The target is a putative phage terminase small subunit of the P27 family, from Bacillales: MAHEYKPKNIRKKAAKDVFYTLANELEKVNKLNDKTYLIINNFALLEQIKLDLIDDIRARGVVELFKNGSQEMMRDNKSVDKVMNTIERQRRLLAELRLTPASEREIVGMVATVEESDEFEKY

The starting binder is an antibody Fv, with heavy and light variable domains: VH: QVQLVQSGAEVKKPGASVKVSCKGSGYTFTDYDIHWVRQAPGQRLEWIGEIDPLMRVTYYNQKFKGRVTLTVDISASTAYMELSSLRSEDTAVYYCARDSDTGSFNNGIGVWGQGTLVTVSS VL: DVVMTQSPLSLPVTPGEPASISCRSSQSVLLLGKYTLLNWYLQKPGQSPQLLIYGASNRFSGVPDRFSGSGSGTDFTLKISRVEAEDVGVYYCMQDRYIPETFGQGTKVEIK

This is the structural model for those sequences.
């Protein structure tokens, strides 16, 4: 388990599950550190925000009635666009995790046979 | 009003187990971790462990791992600490406590129970 | 474990005078150069601990402004600008950067 790394400002179960899943995967490959922790915590926070936006869409629909004086019109629920933006920001955070030095070392796979000796026993 | 209320004092013999309860009220129980901290007479505070009641993820002080178990009953808004194989040096006041809601990455431990005296004597 | 060392361990004070308590950690409690995971607690006689300062320098809700915290890395200070009778008790620093979370020995503040 991630020793010093606990989820912060995250309350929803699904968002916490994402945090712990990512932390465990990073721990397994010895890539859980201060930088990757902040990235996965931000990712999980965005997951929580996304879930809140989805709850709003379920409550109000993807289009909503907008009144302006005696005029009525249908317009997009702004939460739909915000969900899409949140998904894109999460994609960028995942890409940043793949570009960490440890991810790049696994792509340079010949070094793995030299680095297999006993470097992180408590991870 | 946020409050943590603990079970009453206990007297135990060496080798027994004790289970201390901690009932939270005035807040959403699953939103915050519960810590357990003890204080032997005249000694400093000592962190025992922490539980995320929503995910049931636990963190233990290695000193107590193998003897301590942290659990929750979400429907009762109650956390439990069970300490087994008691020794005389386990005589202490045991506190449950909840994380603060500061909005900061650091939040400290802001809500404390009244404490439960556990006395281990032969 | 991270060892937290407080000085002094006993601090007799005269009401109205300033007080200062030092805390040193055996290793840095700084997360990513930004977040100082250092807290201060007061335990008044017969009471549970209460949070005073989080993040080395932020006063917790309801804490009077005569309390201030400072420091980073390994060296930290709690100051009381003007001690009042209600400030007596044992003061603990605590780090929560590393598991196990650890407390200092305590500094007993008394009116002399």
């Amino acid at each position: 388990m991630a020793h010093e790394y606990k989820p912060k400002n995250i309350r929803k179960k699904a968002a916490k599950d994402v945090f712990y899943t990512l932390a465990n995967e990073l721990e397994k490959v010895n890539k859980l550190n201060d930088k990757t922790y902040l990235i996965i915590n931000n990712f999980a926070l965005l997951e929580q925000i996304k879930l809140d936006l989805i709850d709003d869409i379920r409550a109000r629909g993807v289009v909503e009635l907008f009144k302006n004086g005696s005029q009525e019109m249908m317009r997009d629920n702004k939460s739909v666009d915000k969900v899409m933006n949140t998904i894109e920001r999460q994609r960028r955070l995942l890409a940043e995790l793949r570009l960490t030095p440890a991810s790049e070392r696994e792509i340079v796979g010949m070094v793995a046979t030299v680095e297999e000796s006993d470097e992180f026993e408590k991870y | 009003q946020v409050q943590l209320v603990q079970s009453g004092a206990e007297v135990k013999k060496p080798g027994a187990s004790v289970k201390v309860s901690c009932k939270g009220s005035g807040y959403t129980f699953t939103d915050y971790d519960i810590h357990w901290v003890r204080q032997a007479p005249g000694q400093r505070l000592e962190w025992i462990g922490e539980i995320d009641p929503l995910m049931r993820v636990t963190y233990y002080n290695q000193k107590f791992k193998g003897r301590v178990t942290l659990t929750v009953d979400i429907s009762a808004s109650t956390a439990y600490m069970e300490l087994s194989s008691l020794r005389s040096e386990d005589t202490a006041v045991y506190y449950c406590a909840r994380d603060s809601d500061t909005g900061s990455f650091n939040n400290g431990i802001g809500v404390w129970g009244q404490g439960t005296l556990v006395t281990v004597s032969s | 474990d991270v060892v937290m060392t407080q000085s002094p361990l006993s601090l007799p004070v005269t009401p109205g005078e300033p007080a200062s308590i030092s805390c040193r950690s055996s290793q840095s409690v700084l997360l990513l150069g930004k977040y100082t995971l250092l807290n201060w607690y007061l335990q008044k006689p017969g009471q549970s601990p209460q949070l005073l300062i989080y993040g080395a320098s932020n006063r917790f809700s309801g804490v009077p402004d005569r309390f201030s915290g400072s420091g980073s890395g390994t060296d930290f200070t709690l100051k009381i600008s003007r001690v009042e009778a209600e400030d007596v008790g044992v003061y603990y620093c605590m780090q929560d950067r590393y598991i196990p979370e650890t407390f200092g020995q305590g500094t007993k503040v008394e009116i002399k």

The site combines the target's N-terminal loop with helical surfaces from Lys13 to Tyr20 and from Asp34 to Asn41. In the starting model, acidic heavy-chain residues meet the target's Lys6, Arg11 and Lys16, while both chains share a hydrophobic patch at its Tyr37 and Leu38. Numbering is sequential along each chain and follows no antibody scheme. All structures and binding effects here are computed and would need experimental confirmation.

Each candidate is made from, and compared with, the best design so far, the incumbent. We begin with heavy Ser104 to Val in CDR-H3, where the serine only grazes target Asn9. The predicted outcome is a loss of binding. There is no reliable pose to explain why, though a branched side chain may suit this loop poorly.

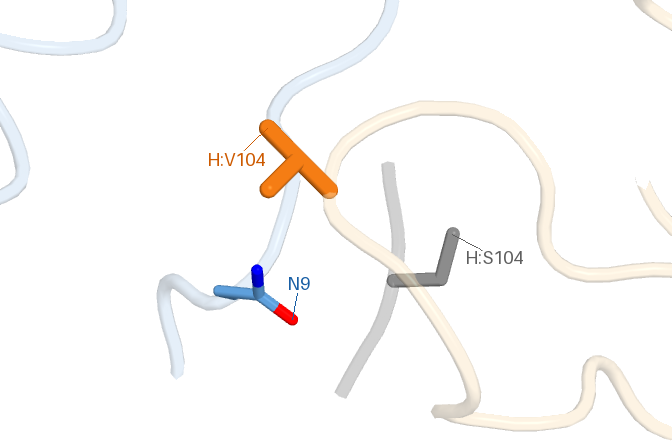
Heavy Ser104 to Val near target Asn9, with the old side chain gray, the new one orange and the target blue. Each close-up shows one of several predicted models, with close polar atoms joined by dashes; a bond that most other predictions lack is treated as absent in the text.

Light Arg97, in CDR-L3, forms a salt bridge with target Asp34. If we introduce Arg97 to Lys, we see tighter predicted binding, and this becomes the incumbent. Lysine keeps the bridge, and its backbone hydrogen bonds to that of target Glu4. Target Lys6 also trades its bridge to light Glu101 for bridges to heavy Asp33 and Asp99, so the gain may come from a resettling of the target's loop.

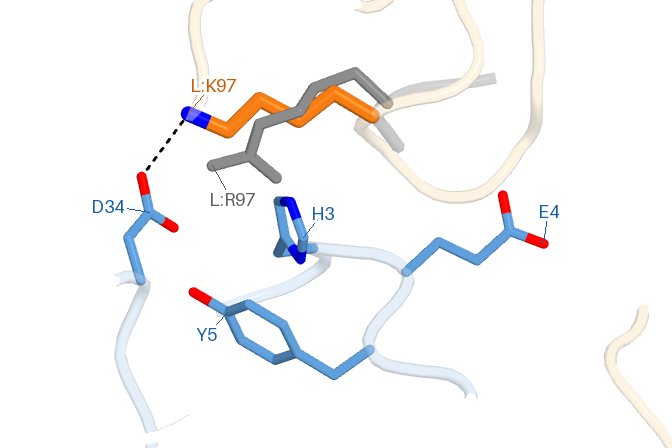
Light Arg97 to Lys, with target His3, Glu4, Tyr5 and Asp34.

Next door, light Tyr98 rests against target His3. Carrying Tyr98 to Glu, the binder is predicted to roughly match the incumbent, which stays. Glutamate still lies against His3 and adds a hydrogen bond to it, suggesting that this contact does not require a ring.

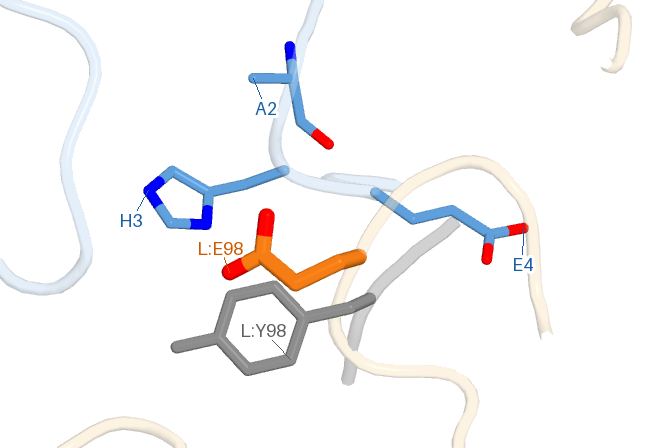
Light Tyr98 to Glu, with target Ala2, His3 and Glu4.

Light Tyr98 to Asn replaces the same His3 partner with an amide. The computed outcome is a loss of binding. Asparagine only brushes target Glu4, and the bridges from heavy Asp33 and Asp99 to target Lys6 disappear. It may be too short to hold His3 and steady the loop.

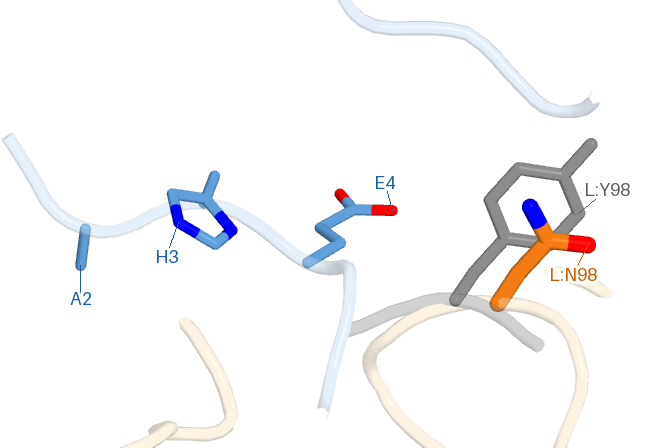
Light Tyr98 to Asn, with target Ala2, His3 and Glu4.

In CDR-H2, heavy Asp52 pairs with the charge of target Lys16. If we introduce Asp52 to Glu, predicted binding is far looser. No dependable pose emerges, but since the charge is unchanged, the extra length is the likely problem.

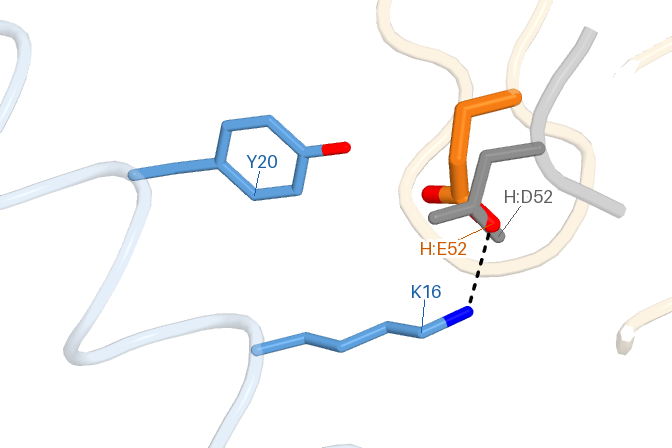
Heavy Asp52 to Glu, with target Lys16 and Tyr20.

Light Leu32, in CDR-L1, lies against target Asp34, Lys35 and Leu38. Carrying Leu32 to Asn, the binder forms a stronger modelled interaction, and the edit joins light Lys97 in the incumbent. Residue 32 keeps those contacts and adds a backbone hydrogen bond to Asp34, while light Leu31 and Tyr35 now reach target Leu38. The whole CDR may sit more snugly on the helix.

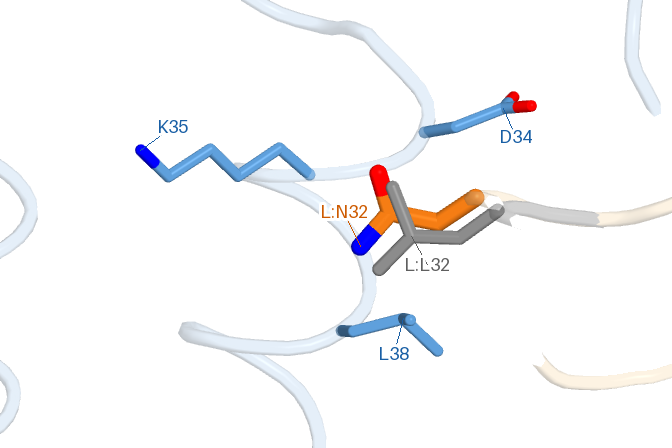
Light Leu32 to Asn, with target Asp34, Lys35 and Leu38.

Light Tyr98 now touches target Met1 as well as His3. The predicted outcome of Tyr98 to Ser is weaker binding. Serine makes no lasting contact, and heavy Asp33 and Asp99 again lose target Lys6. As with asparagine, a short side chain seems to leave the target's loop unsupported.

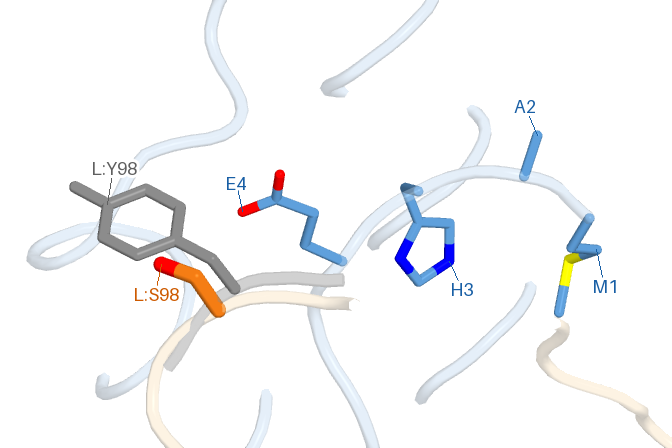
Light Tyr98 to Ser, with target Met1 through Glu4.

Heavy Asp31, in CDR-H1, holds target Arg11 through packing, a salt bridge and a backbone hydrogen bond. If we introduce Asp31 to Glu, computed binding holds steady, and the incumbent stays. Only the packing survives, but a nearby negative charge may still attract the arginine without a direct bridge.

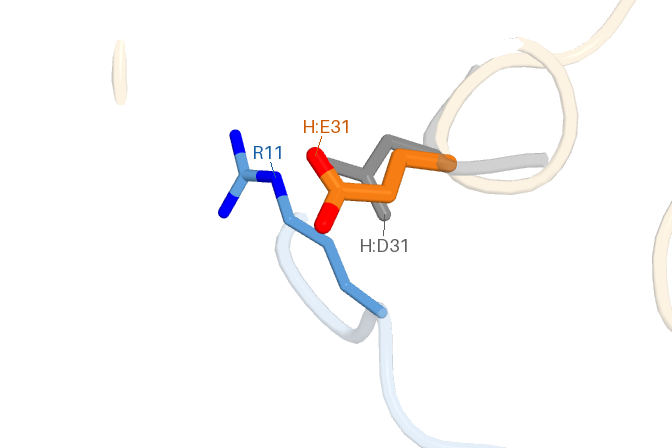
Heavy Asp31 to Glu, with target Arg11.

Light Glu101, in CDR-L3, sits against target Glu4, acid beside acid. Carrying Glu101 to Tyr, the binder is predicted to bind more weakly than the incumbent. Tyrosine finds no stable partner, light Lys97 loses its backbone bond to Glu4, and light Tyr98 leaves target Met1. Removing the apparent repulsion seems to cost more in fit than it returns.

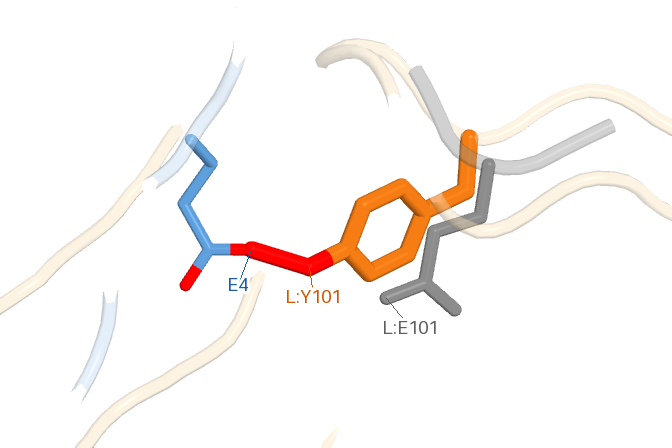
Light Glu101 to Tyr, with target Glu4.

Heavy Tyr59, in CDR-H2, leans on target Lys6. The outcome of Tyr59 to Arg is a predicted gain in binding, and the edit is carried forward. Arginine hydrogen bonds to the backbone of target Tyr5, while heavy Asp33 now packs against Lys6. Gripping the main chain may help pin the loop in place.

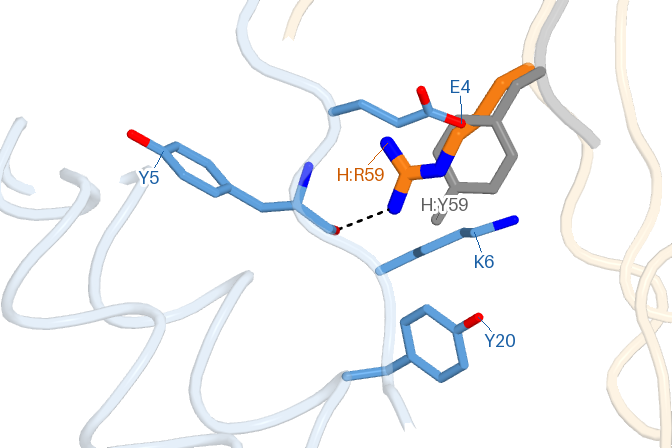
Heavy Tyr59 to Arg, with target Glu4, Tyr5, Lys6 and Tyr20.

Heavy Asn106, in CDR-H3, has no consistent partner on the target. If we introduce Asn106 to Asp, we see steady predicted binding and keep the incumbent. Aspartate finds no partner either, so its charge is probably too remote to matter.

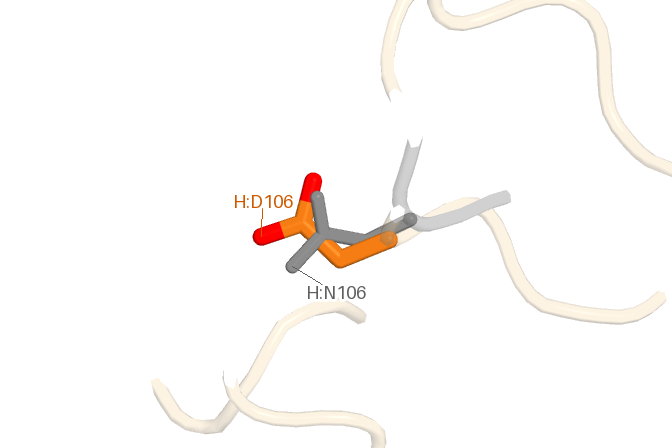
Heavy Asn106 to Asp, with no target residue close enough to draw.

Back in CDR-L3, light Tyr98 still rests on target Met1 and His3. Carrying Tyr98 to Leu, the binder about matches the incumbent in modelled strength, and tyrosine stays. Leucine keeps the His3 contact, although both it and light Gln27 let go of Met1. Alongside the glutamate, asparagine and serine candidates, this suggests that reaching His3 is what counts here.

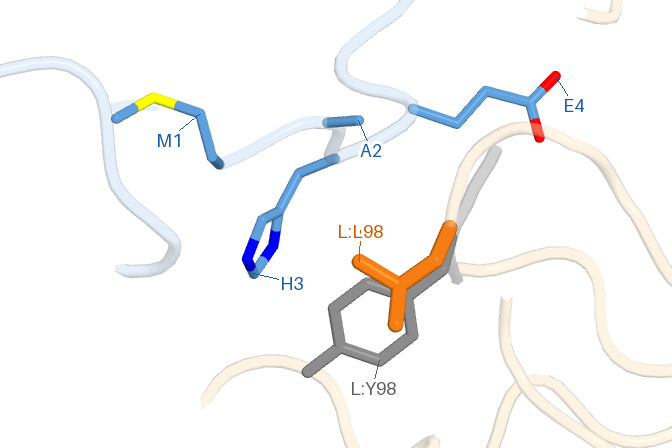
Light Tyr98 to Leu, with target Met1 through Glu4.

Heavy Asn107, in CDR-H3, hydrogen bonds to target Lys8. The outcome of Asn107 to Asp is no real change in predicted binding, and the edit is left behind. The hydrogen bond becomes a salt bridge, whose extra attraction may be offset by the cost of stripping water from the charges.

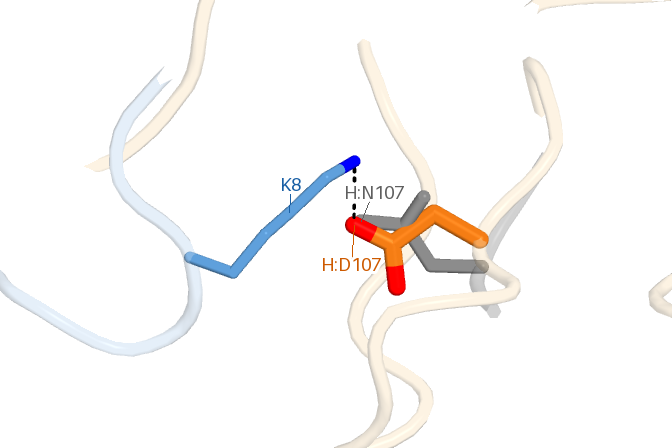
Heavy Asn107 to Asp, with target Lys8.

Heavy Val57, in CDR-H2, sits against target Tyr20. If we introduce Val57 to Ile, computed binding stays level, and the incumbent is unchanged. Isoleucine meets the same tyrosine, while the hydrogen bonds from heavy Asp52 to target Tyr20 and from heavy Asn107 to target Lys8 drop out. The extra carbon appears to be tolerated without adding anything overall.

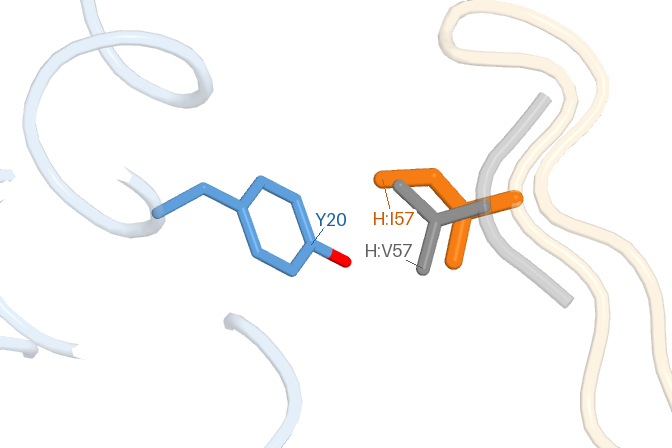
Heavy Val57 to Ile, with target Tyr20.

Heavy Asp31 still lies against target Arg11 and forms a salt bridge with it. Carrying Asp31 to Ile, the binder forms a weaker predicted interaction than the incumbent. Isoleucine keeps the packing but not the bridge, and heavy Asp52 and Asn107 lose their hydrogen bonds to the target. Glutamate also gave up the bridge, at no clear cost, so the missing negative charge is a likely cause.

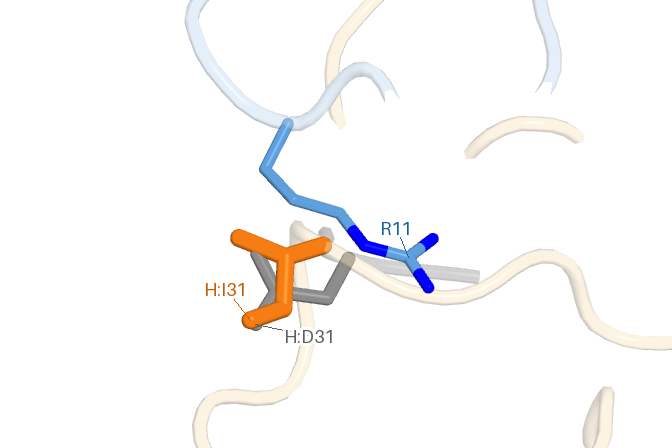
Heavy Asp31 to Ile, with target Arg11.

The best design overall carries light Arg97 to Lys, light Leu32 to Asn and heavy Tyr59 to Arg. It is predicted to bind far better than the start, and its interface is modelled with confidence. Its sequence is: VH: QVQLVQSGAEVKKPGASVKVSCKGSGYTFTDYDIHWVRQAPGQRLEWIGEIDPLMRVTRYNQKFKGRVTLTVDISASTAYMELSSLRSEDTAVYYCARDSDTGSFNNGIGVWGQGTLVTVSS VL: DVVMTQSPLSLPVTPGEPASISCRSSQSVLLNGKYTLLNWYLQKPGQSPQLLIYGASNRFSGVPDRFSGSGSGTDFTLKISRVEAEDVGVYYCMQDKYIPETFGQGTKVEIK

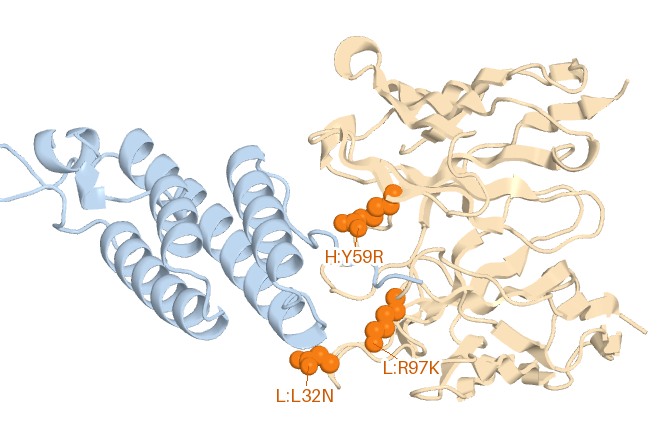
The final complex, with the target pale blue, the binder pale orange and the side chains that differ from the start as orange spheres.

Against this target, the predictions favor an acidic heavy chain facing the basic residues: heavy Asp33, Glu50 and Asp99 around target Lys6, heavy Asp101 and an acid at heavy 31 by target Arg11, and the short heavy Asp52 at target Lys16. They also favor a hold on the backbone of the target's N-terminal loop, through heavy Arg59 and light Lys97, with a side chain at light 98 that reaches target His3, as Tyr, Glu and Leu do. On the helices, asparagine is preferred to leucine at light 32. The modelled hydrophobic contacts come from heavy Met55 and Val or Ile at heavy 57 on target Tyr20, and from heavy Phe105 and light Leu31 on target Tyr37 and Leu38, though of these only position 57 was varied.

The predictions argue most strongly against lengthening heavy Asp52 to Glu. They also disfavor Ile at heavy 31, Val at heavy 104, short polar residues at light 98 and Tyr at light 101, while extra acids at heavy 106 or 107 bring no expected benefit.